# Nanobody variants against a DUF2288 domain-containing protein

A lysine that projects from a helix into a cluster of nanobody aspartates marks the modelled binding site on the target, a DUF2288 domain-containing protein from Gammaproteobacteria. All structures and outcomes described here are computational predictions, and none has been tested in the laboratory.

Target sequence: MSLETDGIPENDDELRAKLHQETAQIGWVELQRFYARGNVVRVAPGQDLIEVGLSLVRDDKARFQQWIQDGSVGEVKPDEAQAWHDSDATVWALVVAPWVLVQPDS

Starting nanobody sequence: EVQLVESGGGLVQAGGSLRLFCAASGFTLSDYTTSWLRQAPGKRREWVALIDDDGDIFYADSVKDRFTISRDNAKNTVSLQMNSLKPEDTAIYFCARGEGGSLKAFLSIYDYWGQGTQVTVSS

Computed backbone of the complex, before any changes:
């Protein structure tokens, strides 16, 4: 589920639809190697995962700074990663290479 | 060997200015993101400013308009000009390298760190 091989739509509505189609639930344990490399981005449950993905594709650095500052986008903290591991958690995942965006269910 | 070495720290009165330097060796600074971070006693390390591989610059709200980050590619150094210093700016200041663009740096993911330089602002 990577956008790098499929071409990137210039129309944002088309890109949103593509990102939505490429979003899937996956077990947290499948993402451990991406987490170890620092390539996992946490999106809070109240934040729109697709909008974060779109901004990442468009390299909108200012939006990311704002989301980092308000806490809706950030790293998966070690204690949360451990909790997800211990509970066999499933997360919503969207790949925007080299990044994996993850969002917990509510 | 990749190294980052900070310098320029010291004691300064409130309202004063100080310029920090981060000298890099073993890599070209303009290929990476370089951040300044600081850690005050008993507090978590906080991000201060960055300049990314595109040359885009970002500041924490607490230092915006008082601090200026710049990069000298010929000397392979990054500097932080700190003006209008306040006692709450007292901290150990670190420079750190992040791979790629600014996103890893915004997420506090850095692969190399300097040793830090102390800045003390007296009231």
């Amino acid at each position: 589920m990577s956008l790098e091989t499929d071409g990137i739509p210039e129309n944002d509505d088309e890109l949103r639809a593509k990102l939505h189609q490429e979003t899937a639930q996956i077990g947290w344990v499948e993402l451990q190697r991406f987490y170890a490399r620092g390539n996992v981005v946490r999106v809070a449950p109240g934040q729109d995962l697709i909008e974060v993905g779109l901004s990442l594709v468009r390299d909108d650095k200012a939006r990311f700074q704002q989301w980092i500052q308000d806490g809706s986008v950030g790293e998966v903290k070690p204690d949360e990663a451990q909790a997800w591991h211990d509970s066999d958690a499933t997360v919503w995942a969207l790949v925007v290479a080299p990044w994996v965006l993850v969002q917990p269910d509510s | 060997e990749v190294q980052l070495v900070e310098s320029g720290g010291g004691l300064v009165q409130a309202g004063g200015s100080l310029r920090l330097f981060c000298a890099a060796s073993g890599f070209t600074l303009s290929d990476y993101t370089t951040s300044w971070l600081r850690q005050a006693p008993g507090k978590r390390r906080e991000w201060v400013a960055l300049i990314d591989d595109d040359g885009d610059i970002f500041y924490a709200d607490s230092v915006k308009d008082r601090f200026t980050i710049s990069r000298d590619n010929a000397k392979n150094t990054v500097s932080l000009q700190m003006n209008s210093l306040k006692p709450e700016d007292t901290a150990i200041y670190f420079c750190a390298r992040g791979e790629g663009g600014s996103l890893k740096a915004f997420l506090s993911i850095y692969d190399y760190w300097g040793q830090g330089t102390q800045v003390t602002v007296s009231s």

Residues are numbered sequentially along each chain, without an antibody numbering scheme. The lysine is target Lys61, which forms salt bridges with Asp52, Asp54 and Asp56 in the binder's CDR2 loop. Binder Asp54 also lies near the like charge of target Asp59. One helical turn further on, target Gln65 lies against binder Trp47 and Phe58 and hydrogen-bonds to the backbone of binder Tyr59. The binder's CDR3 loop extends from this helix to target Trp99, on a strand, and to the target loop containing Gly38 and Asn39.

Every substitution is in the binder. Each mutant is ranked against the baseline, the best design up to that point, which is initially the starting sequence.

1. The CDR3 substitution p.Phe106Tyr is predicted to be very harmful. Phe106 rests against target Gln65, whereas the mutant cannot be placed on the target with confidence. Tyrosine differs only by a hydroxyl, which suggests that the tip of the ring has too little room, or no suitable partner, for a polar group.

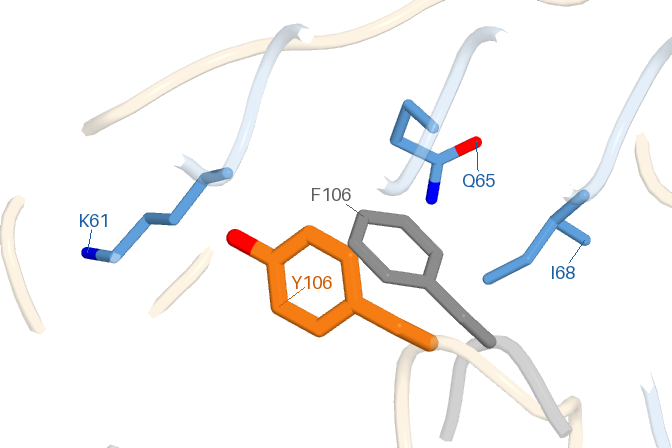
Close-up of p.Phe106Tyr, with the old side chain in gray, the new one in orange, and target Lys61, Gln65 and Ile68 in blue. Here and below, any dashes link polar atoms that lie close in one sampled model; the text goes by what most predictions agree on, which may be fewer bonds.

2. Further along CDR3, p.Ile109Asp is predicted to diminish binding sharply. Ile109 covers target Gly38, and no reliable complex emerges with aspartate. Glycine offers only backbone to pack against, so a short carboxylate probably loses that fit and pays to shed its water.

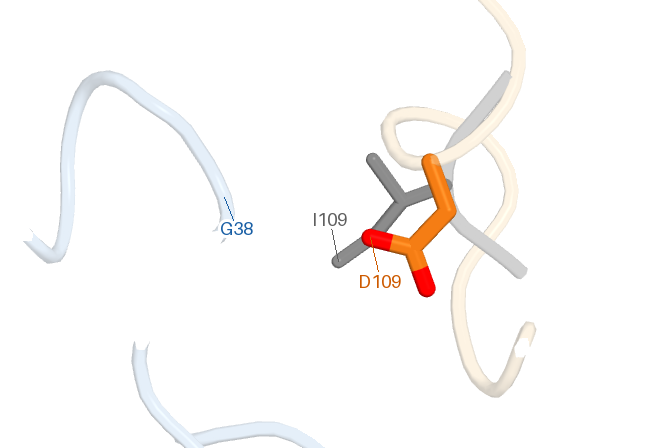
The p.Ile109Asp mutant laid onto the baseline pose, beside target Gly38.

3. Together, p.Asp52Asn in CDR2 and p.Lys104Arg in CDR3 are predicted to be strongly harmful. In the baseline, Asp52 pairs with target Lys61, while Lys104 hydrogen-bonds to target Asn39 and lies along target Trp99. The mutant's placement is uncertain. Asparagine removes a charge and arginine brings a bulkier end group, and either could be responsible.

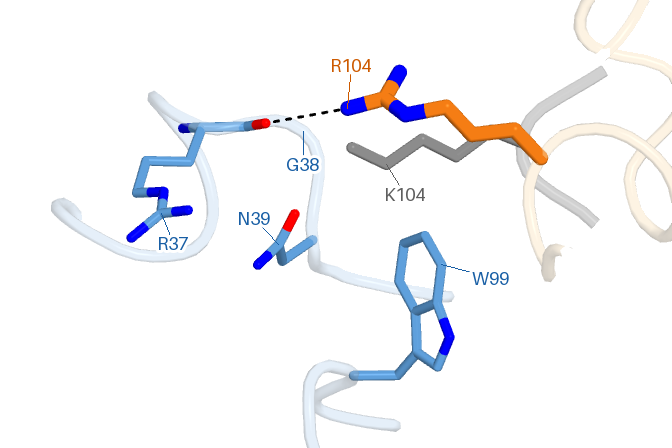
Close-up of p.Lys104Arg with target Arg37, Gly38, Asn39 and Trp99.

4. The adjacent CDR3 substitutions p.Ser102Val and p.Leu103Thr are predicted to diminish binding greatly. Ser102 only grazes target Lys61, but Leu103 sits against the rings of target Phe64 and Trp99. The mutant has no dependable binding mode. Threonine may be too short and polar for this aromatic patch, although valine's effect cannot be separated from it.

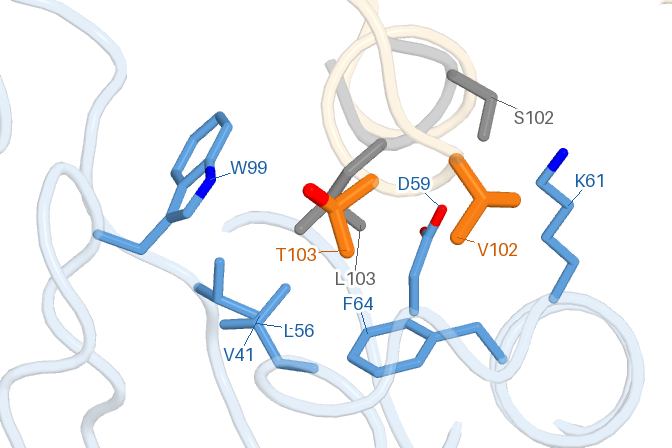
Close-up of p.Ser102Val and p.Leu103Thr with target Val41, Leu56, Asp59, Lys61, Phe64 and Trp99.

5. On its own, p.Lys104Leu is predicted to be very harmful. Lysine suits this position in that its long hydrocarbon stem can lie on target Trp99 while its amine reaches polar partners such as target Asn39. Branched leucine has neither the reach nor the amine, which may explain why no convincing complex is modelled.

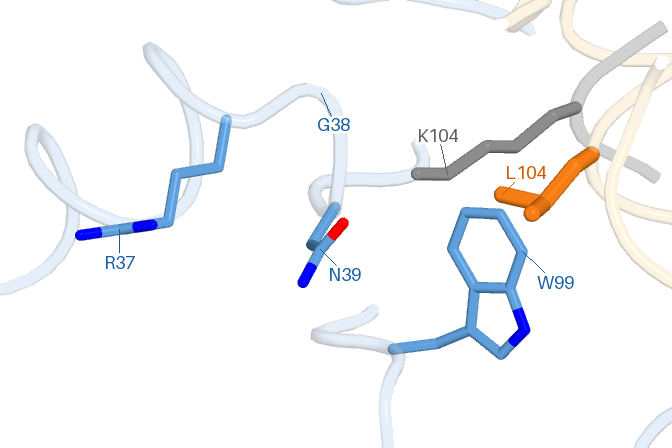
The p.Lys104Leu substitution beside target Arg37, Gly38, Asn39 and Trp99.

6. The substitution p.Leu103Met is predicted to boost binding, and the mutant becomes the baseline. Met103 keeps leucine's contacts with target Phe64 and Trp99 and also reaches target Leu56. Nearby, binder Phe106 gains contact with target Phe64, and binder Leu107 exchanges target Ile68 for Val41. The longer, flexible side chain appears to fill the hydrophobic patch more completely and let the loop settle a little differently.

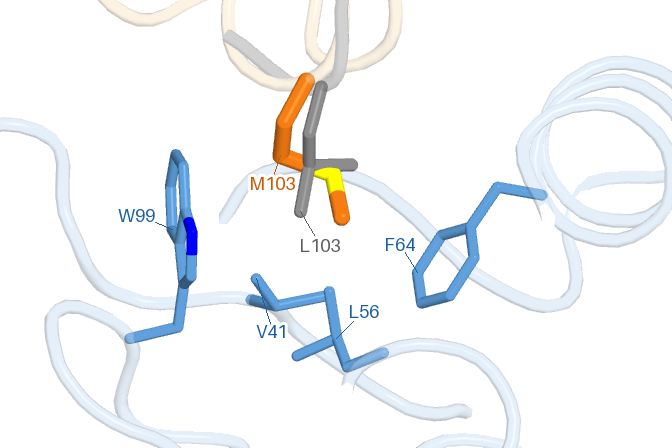
Close-up of p.Leu103Met among target Val41, Leu56, Phe64 and Trp99.

7. Combining p.Phe58Met in CDR2 with p.Lys104Leu is predicted to diminish binding severely. In this baseline, Phe58 lies across target Lys61, Ala62 and Gln65, and Lys104 contacts target Trp99 and hydrogen-bonds to the backbone of target Arg37. The mutant cannot be positioned reliably. Leucine at 104 may be enough to cause this, as in mutant 5, so the effect of methionine at 58 remains unknown.

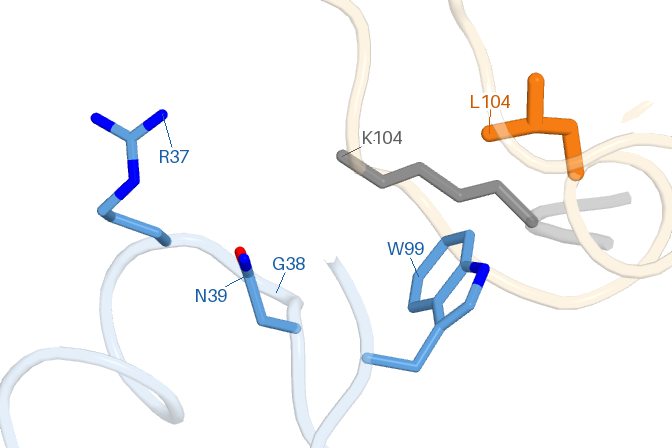
View of p.Lys104Leu with target Arg37, Gly38, Asn39 and Trp99.

8. The pairing of p.Tyr59Arg in CDR2 with p.Ser102Asp is predicted to be highly harmful. Tyr59 bonds to target Gln65 through its backbone, which arginine could also do, and Ser102 merely brushes target Lys61. Both substitutions add a charge near the interface, but these contacts do not explain why the complex becomes uncertain.

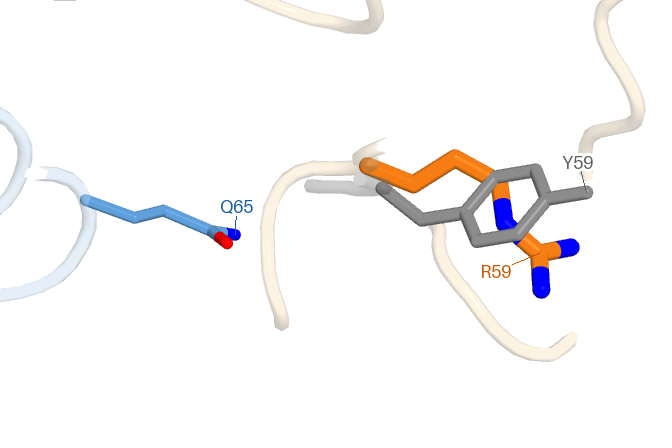
Close-up of p.Tyr59Arg with target Gln65.

9. In CDR3, p.Leu107Lys is predicted to diminish binding greatly. Leu107 nestles among target Val41, Gly74 and Trp99, and the lysine mutant finds no well-defined position on the target. These partners are largely nonpolar, so the likely cost is burying a charge where a compact hydrophobic side chain fits.

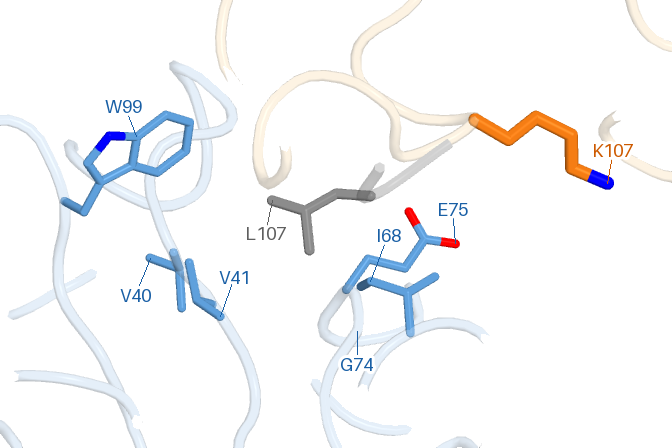
The p.Leu107Lys mutant laid onto the baseline pose, with target Val40, Val41, Ile68, Gly74, Glu75 and Trp99.

10. The CDR2 substitutions p.Asp56Thr and p.Tyr59Ser are together predicted to be very harmful. Asp56 forms a salt bridge with target Lys61, and Tyr59 supplies the backbone bond to target Gln65. No trustworthy arrangement is found for the mutant. Loss of the negative charge is a plausible cause, since serine retains the backbone groups, but neither substitution is isolated here.

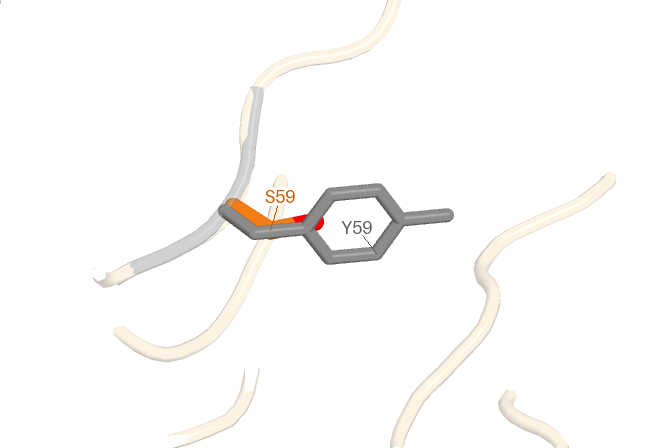
Close-up of p.Tyr59Ser, with the mutant laid onto the baseline pose and no target residue near enough to draw.

11. Near the start of CDR3, p.Gly98Ser is predicted to be helpful, and it joins Met103 in the baseline. Neither glycine nor serine makes lasting contact with the target, so the contacts offer no explanation. Serine allows fewer backbone conformations and might steady the loop in its bound shape.

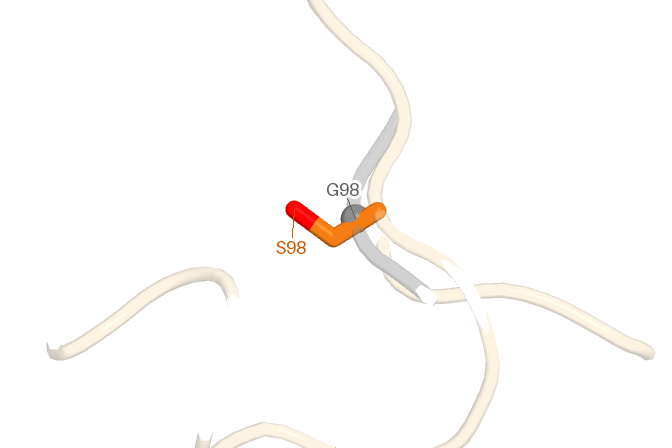
Close-up of p.Gly98Ser, with no target residue near enough to draw.

12. A mutant carrying p.Met103Leu and p.Asp111Phe, both in CDR3, is predicted to have greatly diminished binding. Met103 touches target Leu56, Phe64 and Trp99, whereas Asp111 has no persistent target partner. Returning to leucine presumably gives up the reach to Leu56. However, the starting design forms a modelled interface with leucine and this mutant yields no reliable one, so phenylalanine at 111 may also disturb the loop.

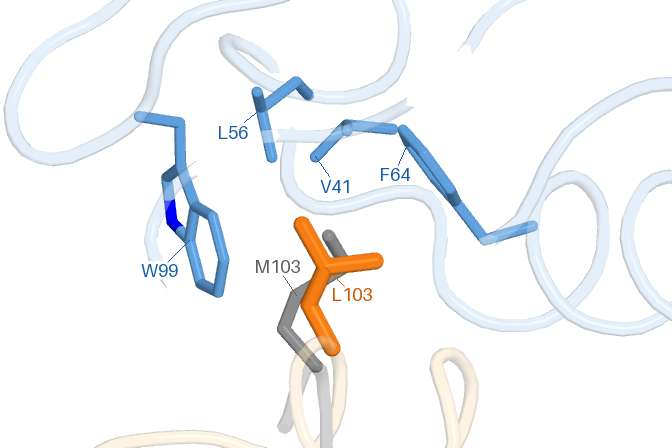
Close-up of p.Met103Leu among target Val41, Leu56, Phe64 and Trp99.

13. The substitution p.Phe106Gln is predicted to be strongly harmful. Phe106 now fits against Lys61, Phe64, Gln65 and Ile68 along one face of the target helix. Glutamine instead hydrogen-bonds to the Lys61 backbone and to Gln65, while binder Tyr59 loses its backbone bond to Gln65. The new polar contacts appear to be a poor exchange for the broad packing of an aromatic ring.

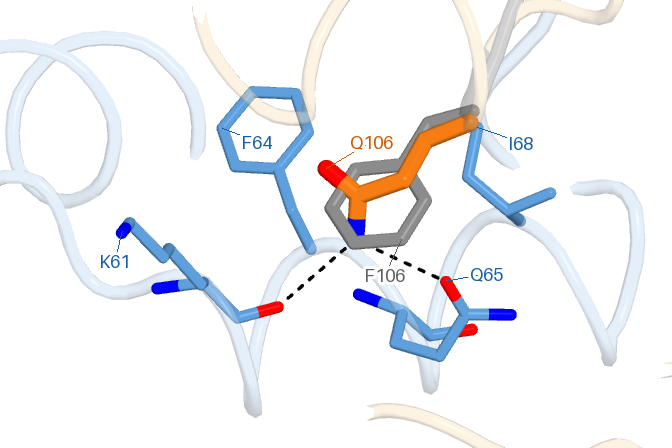
The p.Phe106Gln substitution beside target Lys61, Phe64, Gln65 and Ile68.

14. Applied to the current baseline, p.Phe106Tyr is again predicted to diminish binding sharply. The phenyl ring is bordered by target Lys61, Phe64, Gln65 and Ile68, and adding a hydroxyl leaves the complex poorly defined. Taken with the glutamine mutant, this suggests a snug, nonpolar seat for which an aromatic ring alone is no guarantee of fit.

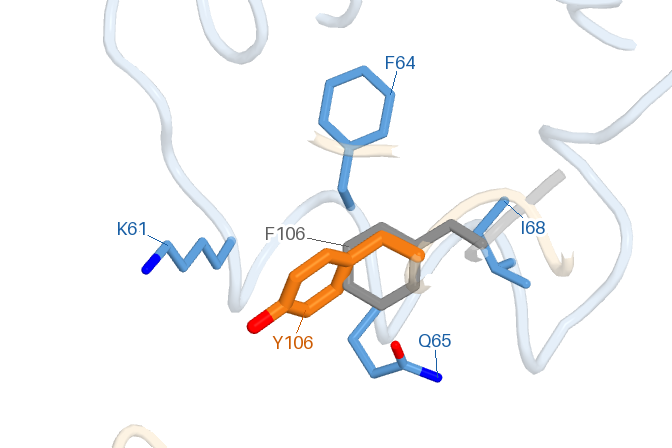
Close-up of p.Phe106Tyr with target Lys61, Phe64, Gln65 and Ile68.

15. The CDR3 substitution p.Ser102Thr is predicted to be harmless, with no clear gain, and the baseline keeps serine. Both side chains make only glancing contact with target Lys61. Threonine retains the hydroxyl, and its extra methyl group seems to be accommodated without adding useful packing.

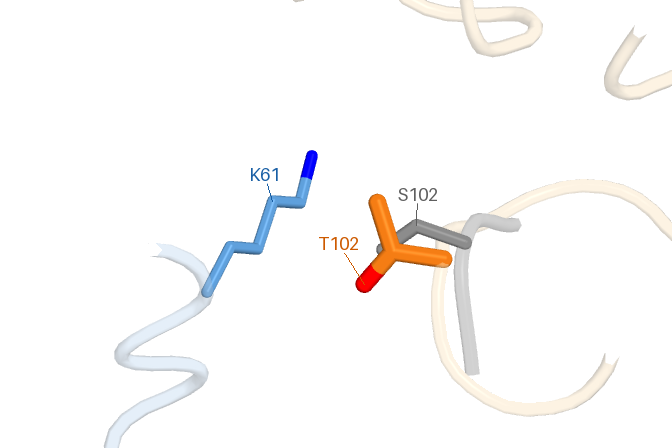
Close-up of p.Ser102Thr with target Lys61.

16. In CDR2, p.Tyr59Leu is predicted to leave binding essentially unchanged and is not carried forward. The backbone hydrogen bond from Tyr59 to target Gln65 gives way to faint contacts between Leu59 and target Gln65 and Gln69. Neither that bond nor the tyrosine ring appears essential, which casts more suspicion on the accompanying substitutions in mutants 8 and 10, although arginine and serine need not behave like leucine.

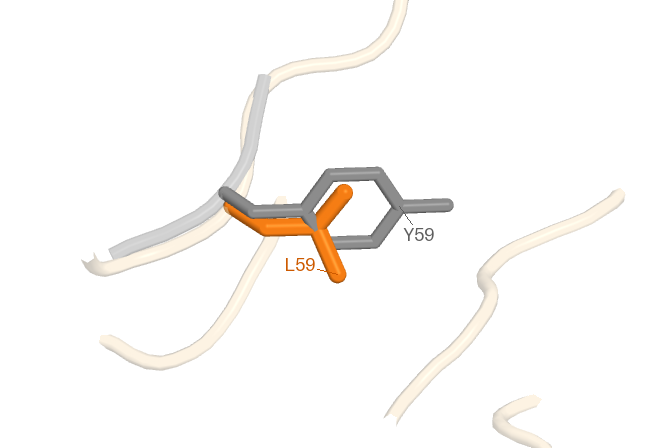
Close-up of p.Tyr59Leu, with no target residue near enough to draw.

17. Together, p.Ile57Thr in CDR2 and p.Met103Tyr in CDR3 are predicted to boost binding, and both enter the baseline. Position 57 has no sustained target contact before or after. Tyr103 preserves the packing against target Leu56, Phe64 and Trp99 and adds a hydrogen bond to target Asp59, while binder Tyr59 loses its backbone bond to target Gln65. A ring that fills the hydrophobic patch and presents a hydroxyl at its polar rim is a plausible explanation, but the gain can be assigned only to the pair.

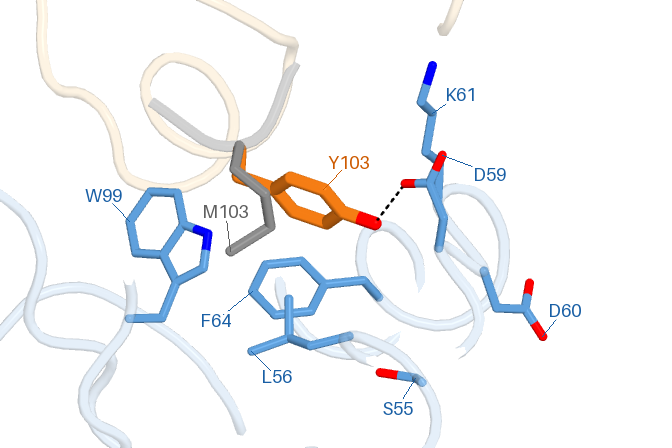
Close-up of p.Met103Tyr with target Ser55, Leu56, Asp59, Asp60, Lys61, Phe64 and Trp99.

18. The CDR2 substitution p.Phe58Tyr is predicted to be harmful, though less so than the earlier unfavorable substitutions, and the baseline keeps phenylalanine. Both rings lie against target Lys61 and Gln65, so the contacts do not account for the difference. The hydroxyl may lose some access to water without gaining a partner.

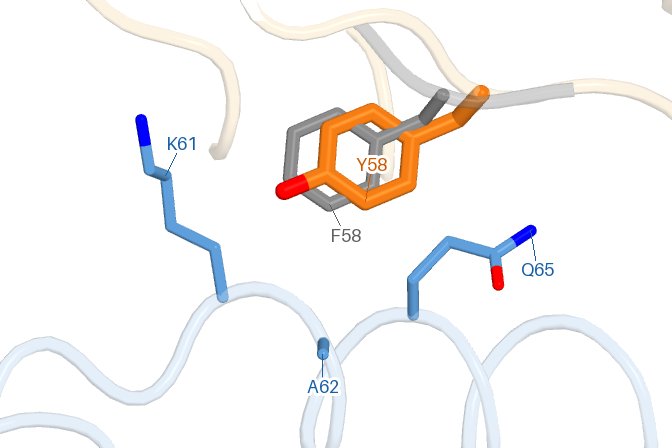
Close-up of p.Phe58Tyr with target Lys61, Ala62 and Gln65.

The best design in the series is mutant 17, which differs from the start by p.Ile57Thr, p.Gly98Ser and p.Leu103Tyr. It ranks far above the starting nanobody, and its interface is predicted with confidence.

Final nanobody sequence: EVQLVESGGGLVQAGGSLRLFCAASGFTLSDYTTSWLRQAPGKRREWVALIDDDGDTFYADSVKDRFTISRDNAKNTVSLQMNSLKPEDTAIYFCARSEGGSYKAFLSIYDYWGQGTQVTVSS

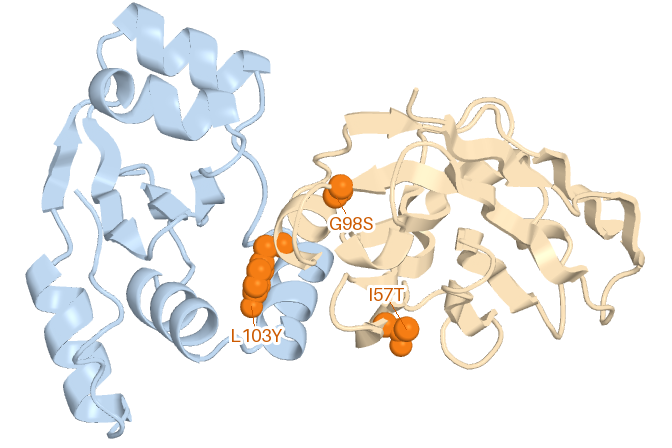
The whole final complex, with the target in pale blue, the binder in pale orange, and the side chains that differ from the start as orange spheres.

Against this target, the predictions favor a CDR3 that closely covers the hydrophobic surface around target Phe64 and Trp99. Binder position 103 does best with a side chain large enough to reach target Leu56: methionine or, in combination with Thr57, a tyrosine that also bonds to target Asp59. Phenylalanine is favored at 106, and aliphatic side chains at 107 and 109. Lysine suits 104, where it combines packing on target Trp99 with hydrogen bonds to target Arg37 and Asn39. Away from the interface, serine is preferred to glycine at 98.

In the binder's CDR2, the best-ranked designs keep Asp52, Asp54 and Asp56 around target Lys61, although none of these is varied alone, and they keep Phe58 alongside framework Trp47 against target Gln65. Leucine at 59 and threonine at 102 are tolerated. The predictions argue against lysine at 107, aspartate at 109, leucine at 104, an added hydroxyl on Phe58 or Phe106, and trading the ring at 106 for hydrogen bonds. They favor a new polar contact only where the hydrophobic packing stays intact.